Scientist: The target is the bacillithiol system redox-active protein YtxJ, with this sequence: MNMTKVETIEELEVLVEKNEPYVLFKHSTTCPISHGAYTEFQAYCSEERAVPAYCLYVQDARDVSNRVAEQYSIKHESPQVLYIKDGMVVWNTSHWNIKKDALEENIK

The starting nanobody is: QLQLVESGGGLVQAGGSMRLSCAASRNIGDFFLGWHRQAPGKQRELVAKIFRGRTDYADSVKGRFTISRDNTKNTVYLQMNSLKVEDTAVYYCAAYDSKGYDDYWGQGTQVTVSS

Folding the sequences together gives this model.
């Protein structure tokens, strides 16, 4: 499993200040659509990738989830995947559209 | 808050049909809506879901069950055809917000399929 959980504002701020590319998955632990998306994201992360992967659980880290939306001026959804590069979201997808193939095609 | 109330359950013979209804207390337009079922001694399972015009089904019910919604009546439906004894369960309506924070559940309605 090659993804790192983000739980606090301080952890997010490290990523923001480093300003290197990363992908962030916003997971809802109670939502069946997010369970399906989580499985797809895990399959994506099971292979070695150049862009580091992170996840947050929106129920547990609501403040972090809100700060991500504010930081990057992006509408919050969950499940949601954000590809962040050069301080901006350069690609995102949500809900039914979170698929391993889509992640492979768009996160490089 | 969102309140959900299921109705339409009961006894039906195998091969028969039944339609379940789930009435919501307010507008459900931006919710993921789903039907779950729990058979005696089994874990609850999702059998059908609908969100923004797309539907999906468990393999065990595909081709036999149809989920639909009527936003003017704040109601979601489960049409069940070609019923099998194995479909016997308590059926629950559930709603999940698109932001992923909250889920809402009905009390359930019993469906009993007799051979």

Where do they meet?

Colleague: The binder's CDR1 and CDR2 cover a patch around target Ile33, His95 and Trp96, while its framework Leu46 rests on target Pro32. CDR3 makes backbone hydrogen bonds to target loops and reaches across to target Arg62. All structures and binding outcomes here are computed, not measured.

Scientist: What does Ser98Thr in CDR3 do?

Colleague: Predicted affinity holds about level, so the starting design remains the running best. Both residues hydrogen-bond to target Ser78 and His95 through their backbone, which may explain the tolerance. Threonine adds packing against His95, but binder Phe51 loses that contact and binder Tyr96 leaves target Thr30.

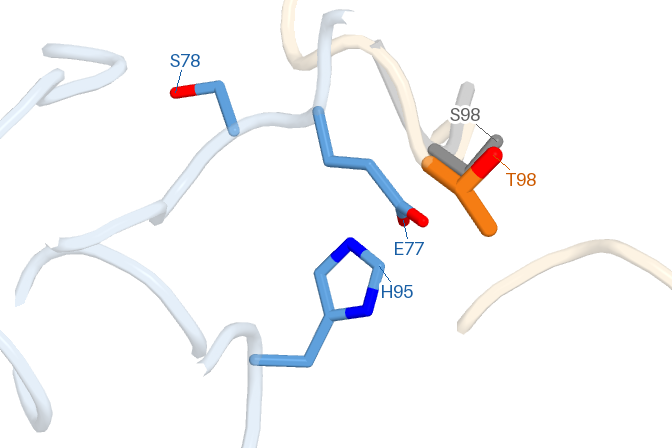
Ser98Thr, with the old side chain in gray, the new in orange, and target Glu77, Ser78 and His95 in blue. Each close-up shows one of several predicted models, with close polar atoms joined by dashes; a bond that most other predictions lack is treated as absent in the text.

Scientist: And Phe51Ile in CDR2?

Colleague: Predicted affinity falls sharply. Phenylalanine lies against target Ile33, His95 and Trp96, whereas the variant cannot be placed reliably. A shorter, branched side chain probably cannot span that patch as the flat ring does.

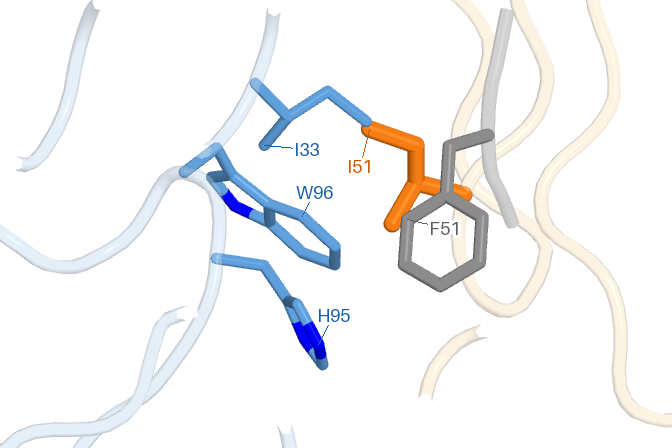
Phe51Ile beside target Ile33, His95 and Trp96.

Scientist: What about Tyr96Gln in CDR3?

Colleague: It brings a large fall in predicted affinity. Tyrosine covers target Thr30, Cys31 and Pro32, and with glutamine no dependable complex emerges. Aromatic rings stack well on proline, an interaction a flexible amide likely cannot replace.

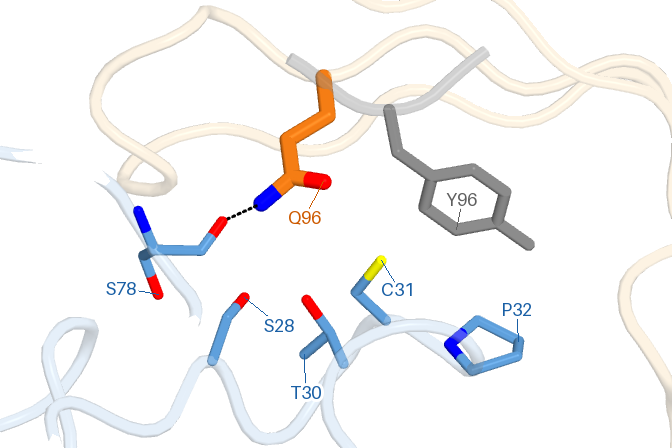
Tyr96Gln with target Thr30, Cys31 and Pro32.

Scientist: Further along that loop, how does Gly100Asn fare?

Colleague: Predicted affinity falls steeply. Glycine's backbone hydrogen-bonds to target Ser28 and Gln59, while the variant's binding position is uncertain. The loop may need glycine's small size or unusual backbone angles to approach so closely.

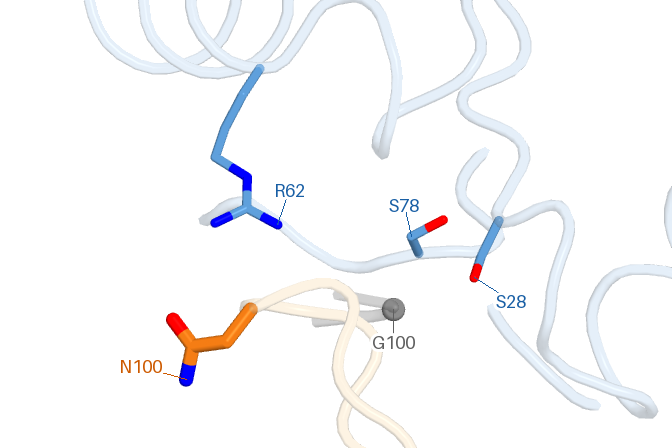
Gly100Asn, laid onto the earlier design's pose, with target Ser28, Arg62 and Ser78.

Scientist: What happens with Asp56Ser in CDR2?

Colleague: The fall in predicted affinity is large. Aspartate sits against target Trp96, and serine leaves no trustworthy pose to compare. Lost reach or charge could matter, but that contact alone hardly explains so large an effect.

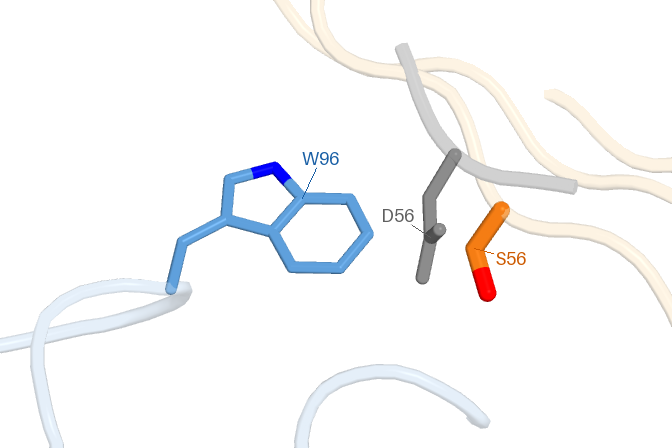
Asp56Ser next to target Trp96.

Scientist: And reversing a CDR3 charge with Lys99Asp?

Colleague: Predicted affinity rises sharply, and this variant becomes the running best. Aspartate keeps the backbone hydrogen bond to target His76 but drops lysine's packing against it. Binder Phe32 trades target His95 for Pro32, and binder Arg54 comes near the target's own Lys99, a like charge. These contacts do not readily explain the gain, though a short acidic side chain may suit the surroundings of His76 better.

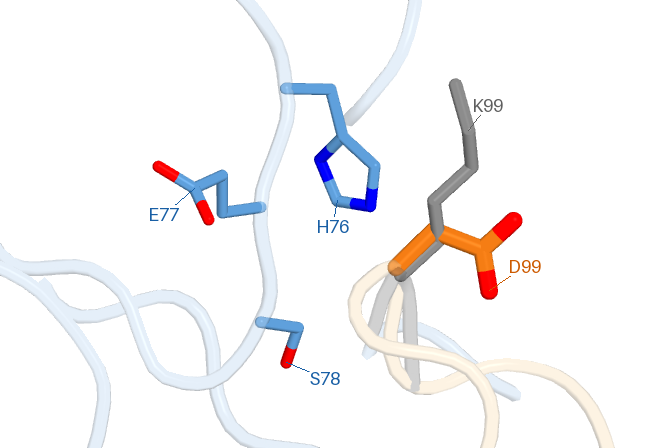
Lys99Asp alongside target His76, Glu77 and Ser78.

Scientist: With Asp99 carried forward, what does Phe32Asn in CDR1 do?

Colleague: Predicted affinity falls. Phenylalanine touches target Pro32 and Ile33, but asparagine reaches only Ile33. Binder Ser98 also loses its hydrogen bond to target His95, although binder Tyr101 gains one to target Asn66. A polar amide seems a poor partner for this nonpolar patch.

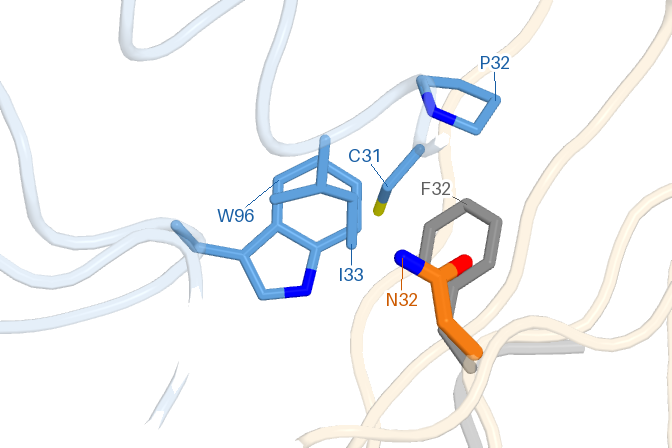
Phe32Asn near target Cys31, Pro32, Ile33 and Trp96.

Scientist: Back in CDR3, what about Tyr96Arg?

Colleague: Here predicted affinity falls a long way. Tyrosine rests on target Cys31 and Pro32 in the running best, and the arginine variant has no convincing placement. A long, charged side chain presumably matches that surface poorly.

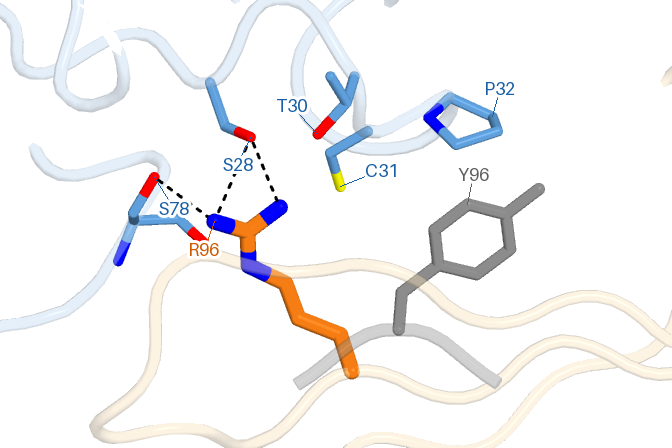
Tyr96Arg with target Thr30, Cys31 and Pro32.

Scientist: And Tyr96His?

Colleague: Predicted affinity falls, though less than with arginine. Histidine retains the packing on target Cys31 and Pro32 and adds a hydrogen bond to the backbone of target Thr30. Elsewhere, binder Phe32 shifts from target Pro32 to His95, and binder Tyr101 bonds to target Asn66. The variants at this position suggest that a ring matters, and that tyrosine's larger one is worth more than added hydrogen bonds.

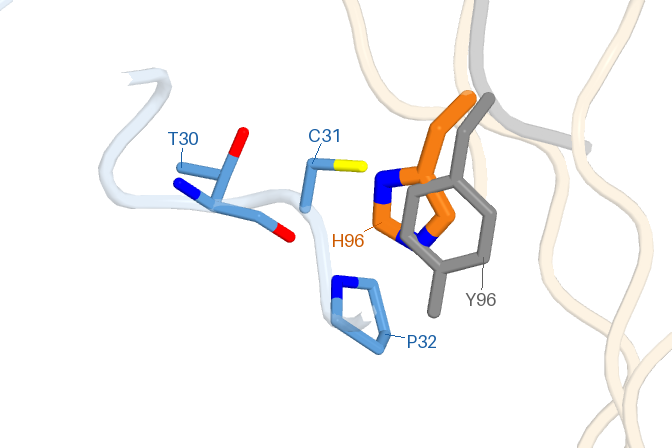
Tyr96His beside target Thr30, Cys31 and Pro32.

Scientist: What comes of adding a hydroxyl in CDR2, with Phe51Tyr?

Colleague: A fall in predicted affinity. The ring keeps target Trp96 but loses Ile33 and His95. Binder Arg52 loses a salt bridge to target Glu77, and binder Phe32 moves from target Pro32 to His95. The hydroxyl may be hard to accommodate, displacing the ring and its neighbors.

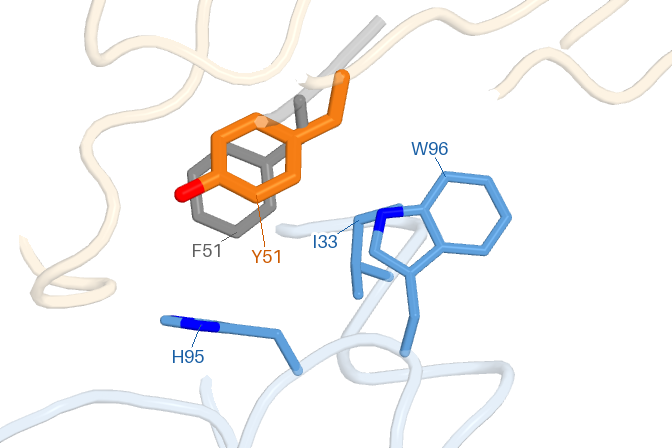
Phe51Tyr with target Ile33, His95 and Trp96.

Scientist: How does Gly100His in CDR3 do?

Colleague: Predicted affinity falls heavily. As with asparagine, there is no reliable pose, so the fate of glycine's hydrogen bonds to target Ser28 and Gln59 is unknown. Both mutations suggest little tolerance for a side chain here.

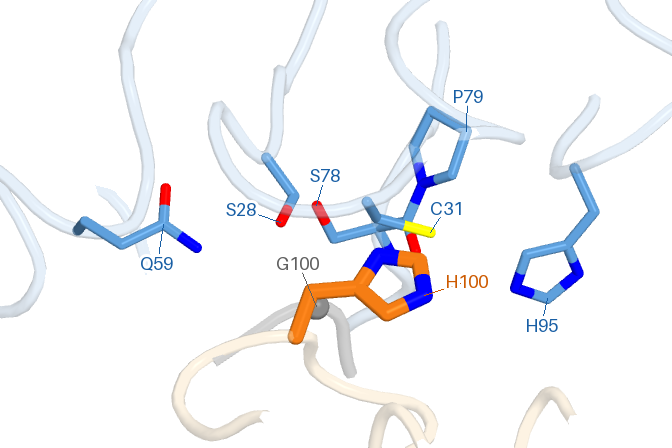
Gly100His among target Ser28, Gln59, Ser78 and His95.

Scientist: What about Phe32Ile in CDR1?

Colleague: Predicted affinity rises, making this the running best. Isoleucine holds target Ile33 and gives up Pro32, while binder Lys49 gains contact with both. Asparagine also touches only Ile33, so the difference plausibly lies in being hydrophobic while leaving room for the lysine.

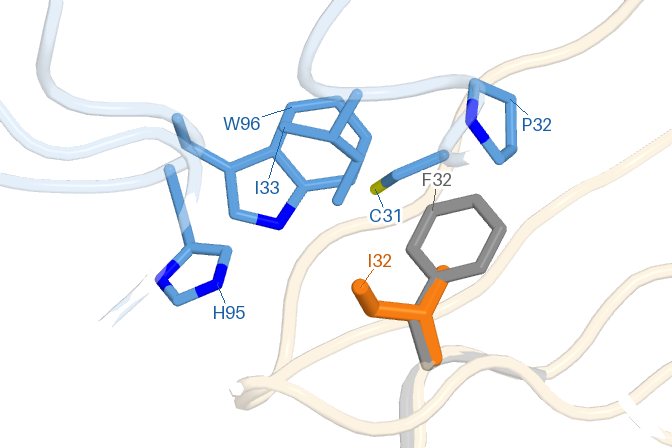
Phe32Ile near target Pro32, Ile33 and His95.

Scientist: With Ile32 and Asp99 in the binder, what does Arg52Leu in CDR2 do?

Colleague: It makes predicted affinity fall. Arginine forms a salt bridge with target Glu77, whereas leucine finds no lasting contact with the target. Losing that charge pair is the likely cost.

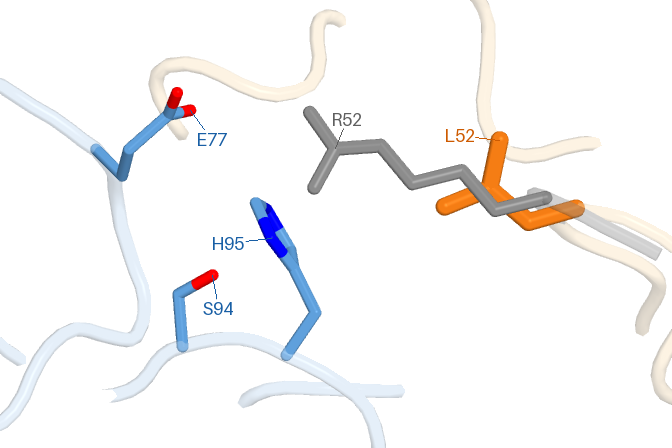
Arg52Leu with target Glu77, Ser94 and His95.

Scientist: And removing a hydroxyl in CDR3, with Tyr101Phe?

Colleague: Predicted affinity falls. Either ring lies against target Val58, Arg62 and His76, so the contacts leave the result unexplained. The hydroxyl may suit this partly polar area, since tyrosine bonds to target Asn66 in some earlier variants.

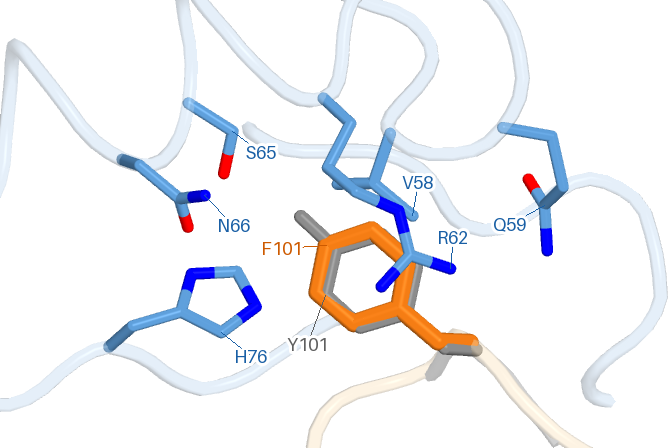
Tyr101Phe among target Val58, Arg62, Asn66 and His76.

Scientist: What does Lys49Arg in CDR2 change?

Colleague: Predicted affinity falls, even with the charge preserved. Lysine touches target Pro32, Ile33 and Trp96, but arginine keeps only Trp96. Binder Phe51 loses its contact with target Ile33 and a backbone hydrogen bond to Trp96, and binder Tyr96 leaves target Thr30. The broader guanidinium group probably fits less neatly between its neighbors.

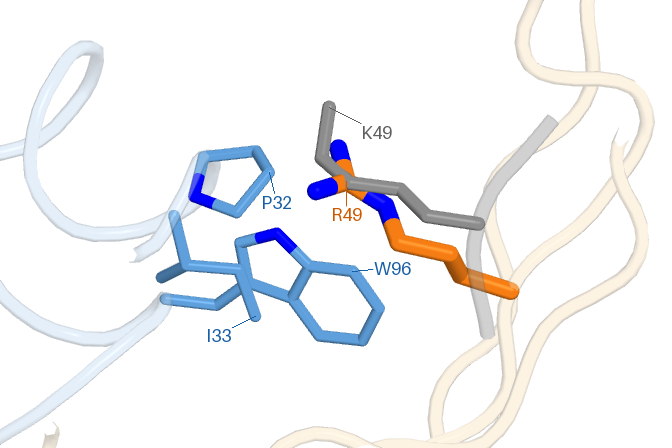
Lys49Arg beside target Pro32, Ile33 and Trp96.

Scientist: And Arg54Tyr in the same loop?

Colleague: There is a steep fall in predicted affinity. Tyrosine still touches target Trp96 and removes the like-charge pairing with target Lys99. However, binder Phe51 loses its backbone hydrogen bond to Trp96, and binder Tyr96 loses target Thr30. Arginine may help seat the loop, though these changes only partly account for the size of the fall.

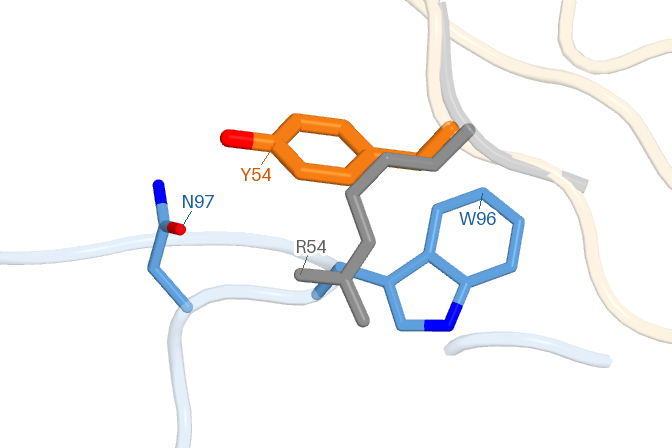
Arg54Tyr next to target Trp96 and Asn97.

Scientist: How does Asp99Tyr in CDR3 fare?

Colleague: Predicted affinity falls sharply. Tyrosine keeps the backbone hydrogen bond to target His76 and adds packing against it, much like the original lysine. Both trail aspartate, suggesting that small size or negative charge matters more here than extra contact.

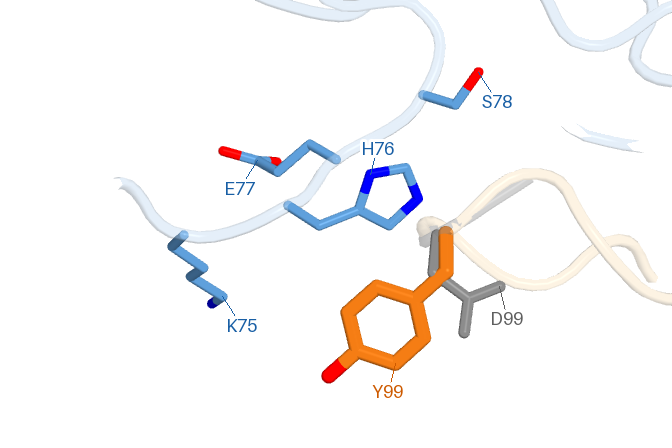
Asp99Tyr alongside target Lys75, His76, Glu77 and Ser78.

Scientist: Which design is best overall?

Colleague: The Phe32Ile/Lys99Asp variant, with a confidently modelled interface and predicted affinity far above the start. Its sequence is: QLQLVESGGGLVQAGGSMRLSCAASRNIGDFILGWHRQAPGKQRELVAKIFRGRTDYADSVKGRFTISRDNTKNTVYLQMNSLKVEDTAVYYCAAYDSDGYDDYWGQGTQVTVSS

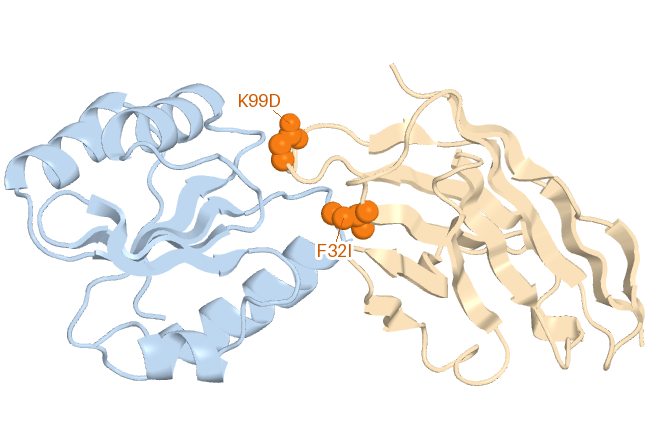
The final complex, with the target in pale blue, the binder in pale orange and the Phe32Ile/Lys99Asp side chains as orange spheres.

Scientist: So what does this target want from a binder?

Colleague: The predictions favor closely fitted cover over target Pro32, Ile33, His95 and Trp96. On the binder, that means aromatic Phe51 and Tyr96, a compact hydrophobic residue at 32, and Lys49, Arg54 and Asp56 around the target's tryptophan. They also favor a positive binder Arg52 opposite target Glu77.

In CDR3, they favor backbone hydrogen bonding with serine or threonine at 98, aspartate at 99 and glycine at 100, followed by Tyr101 with its hydroxyl intact. They disfavor removing the rings at 51 or 96, a polar amide at 32, long or bulky residues at 99, and added side chains at 100. Even conservative mutations at 49, 51 and 101 lower predicted affinity, so similar chemistry is no guarantee of a similar fit.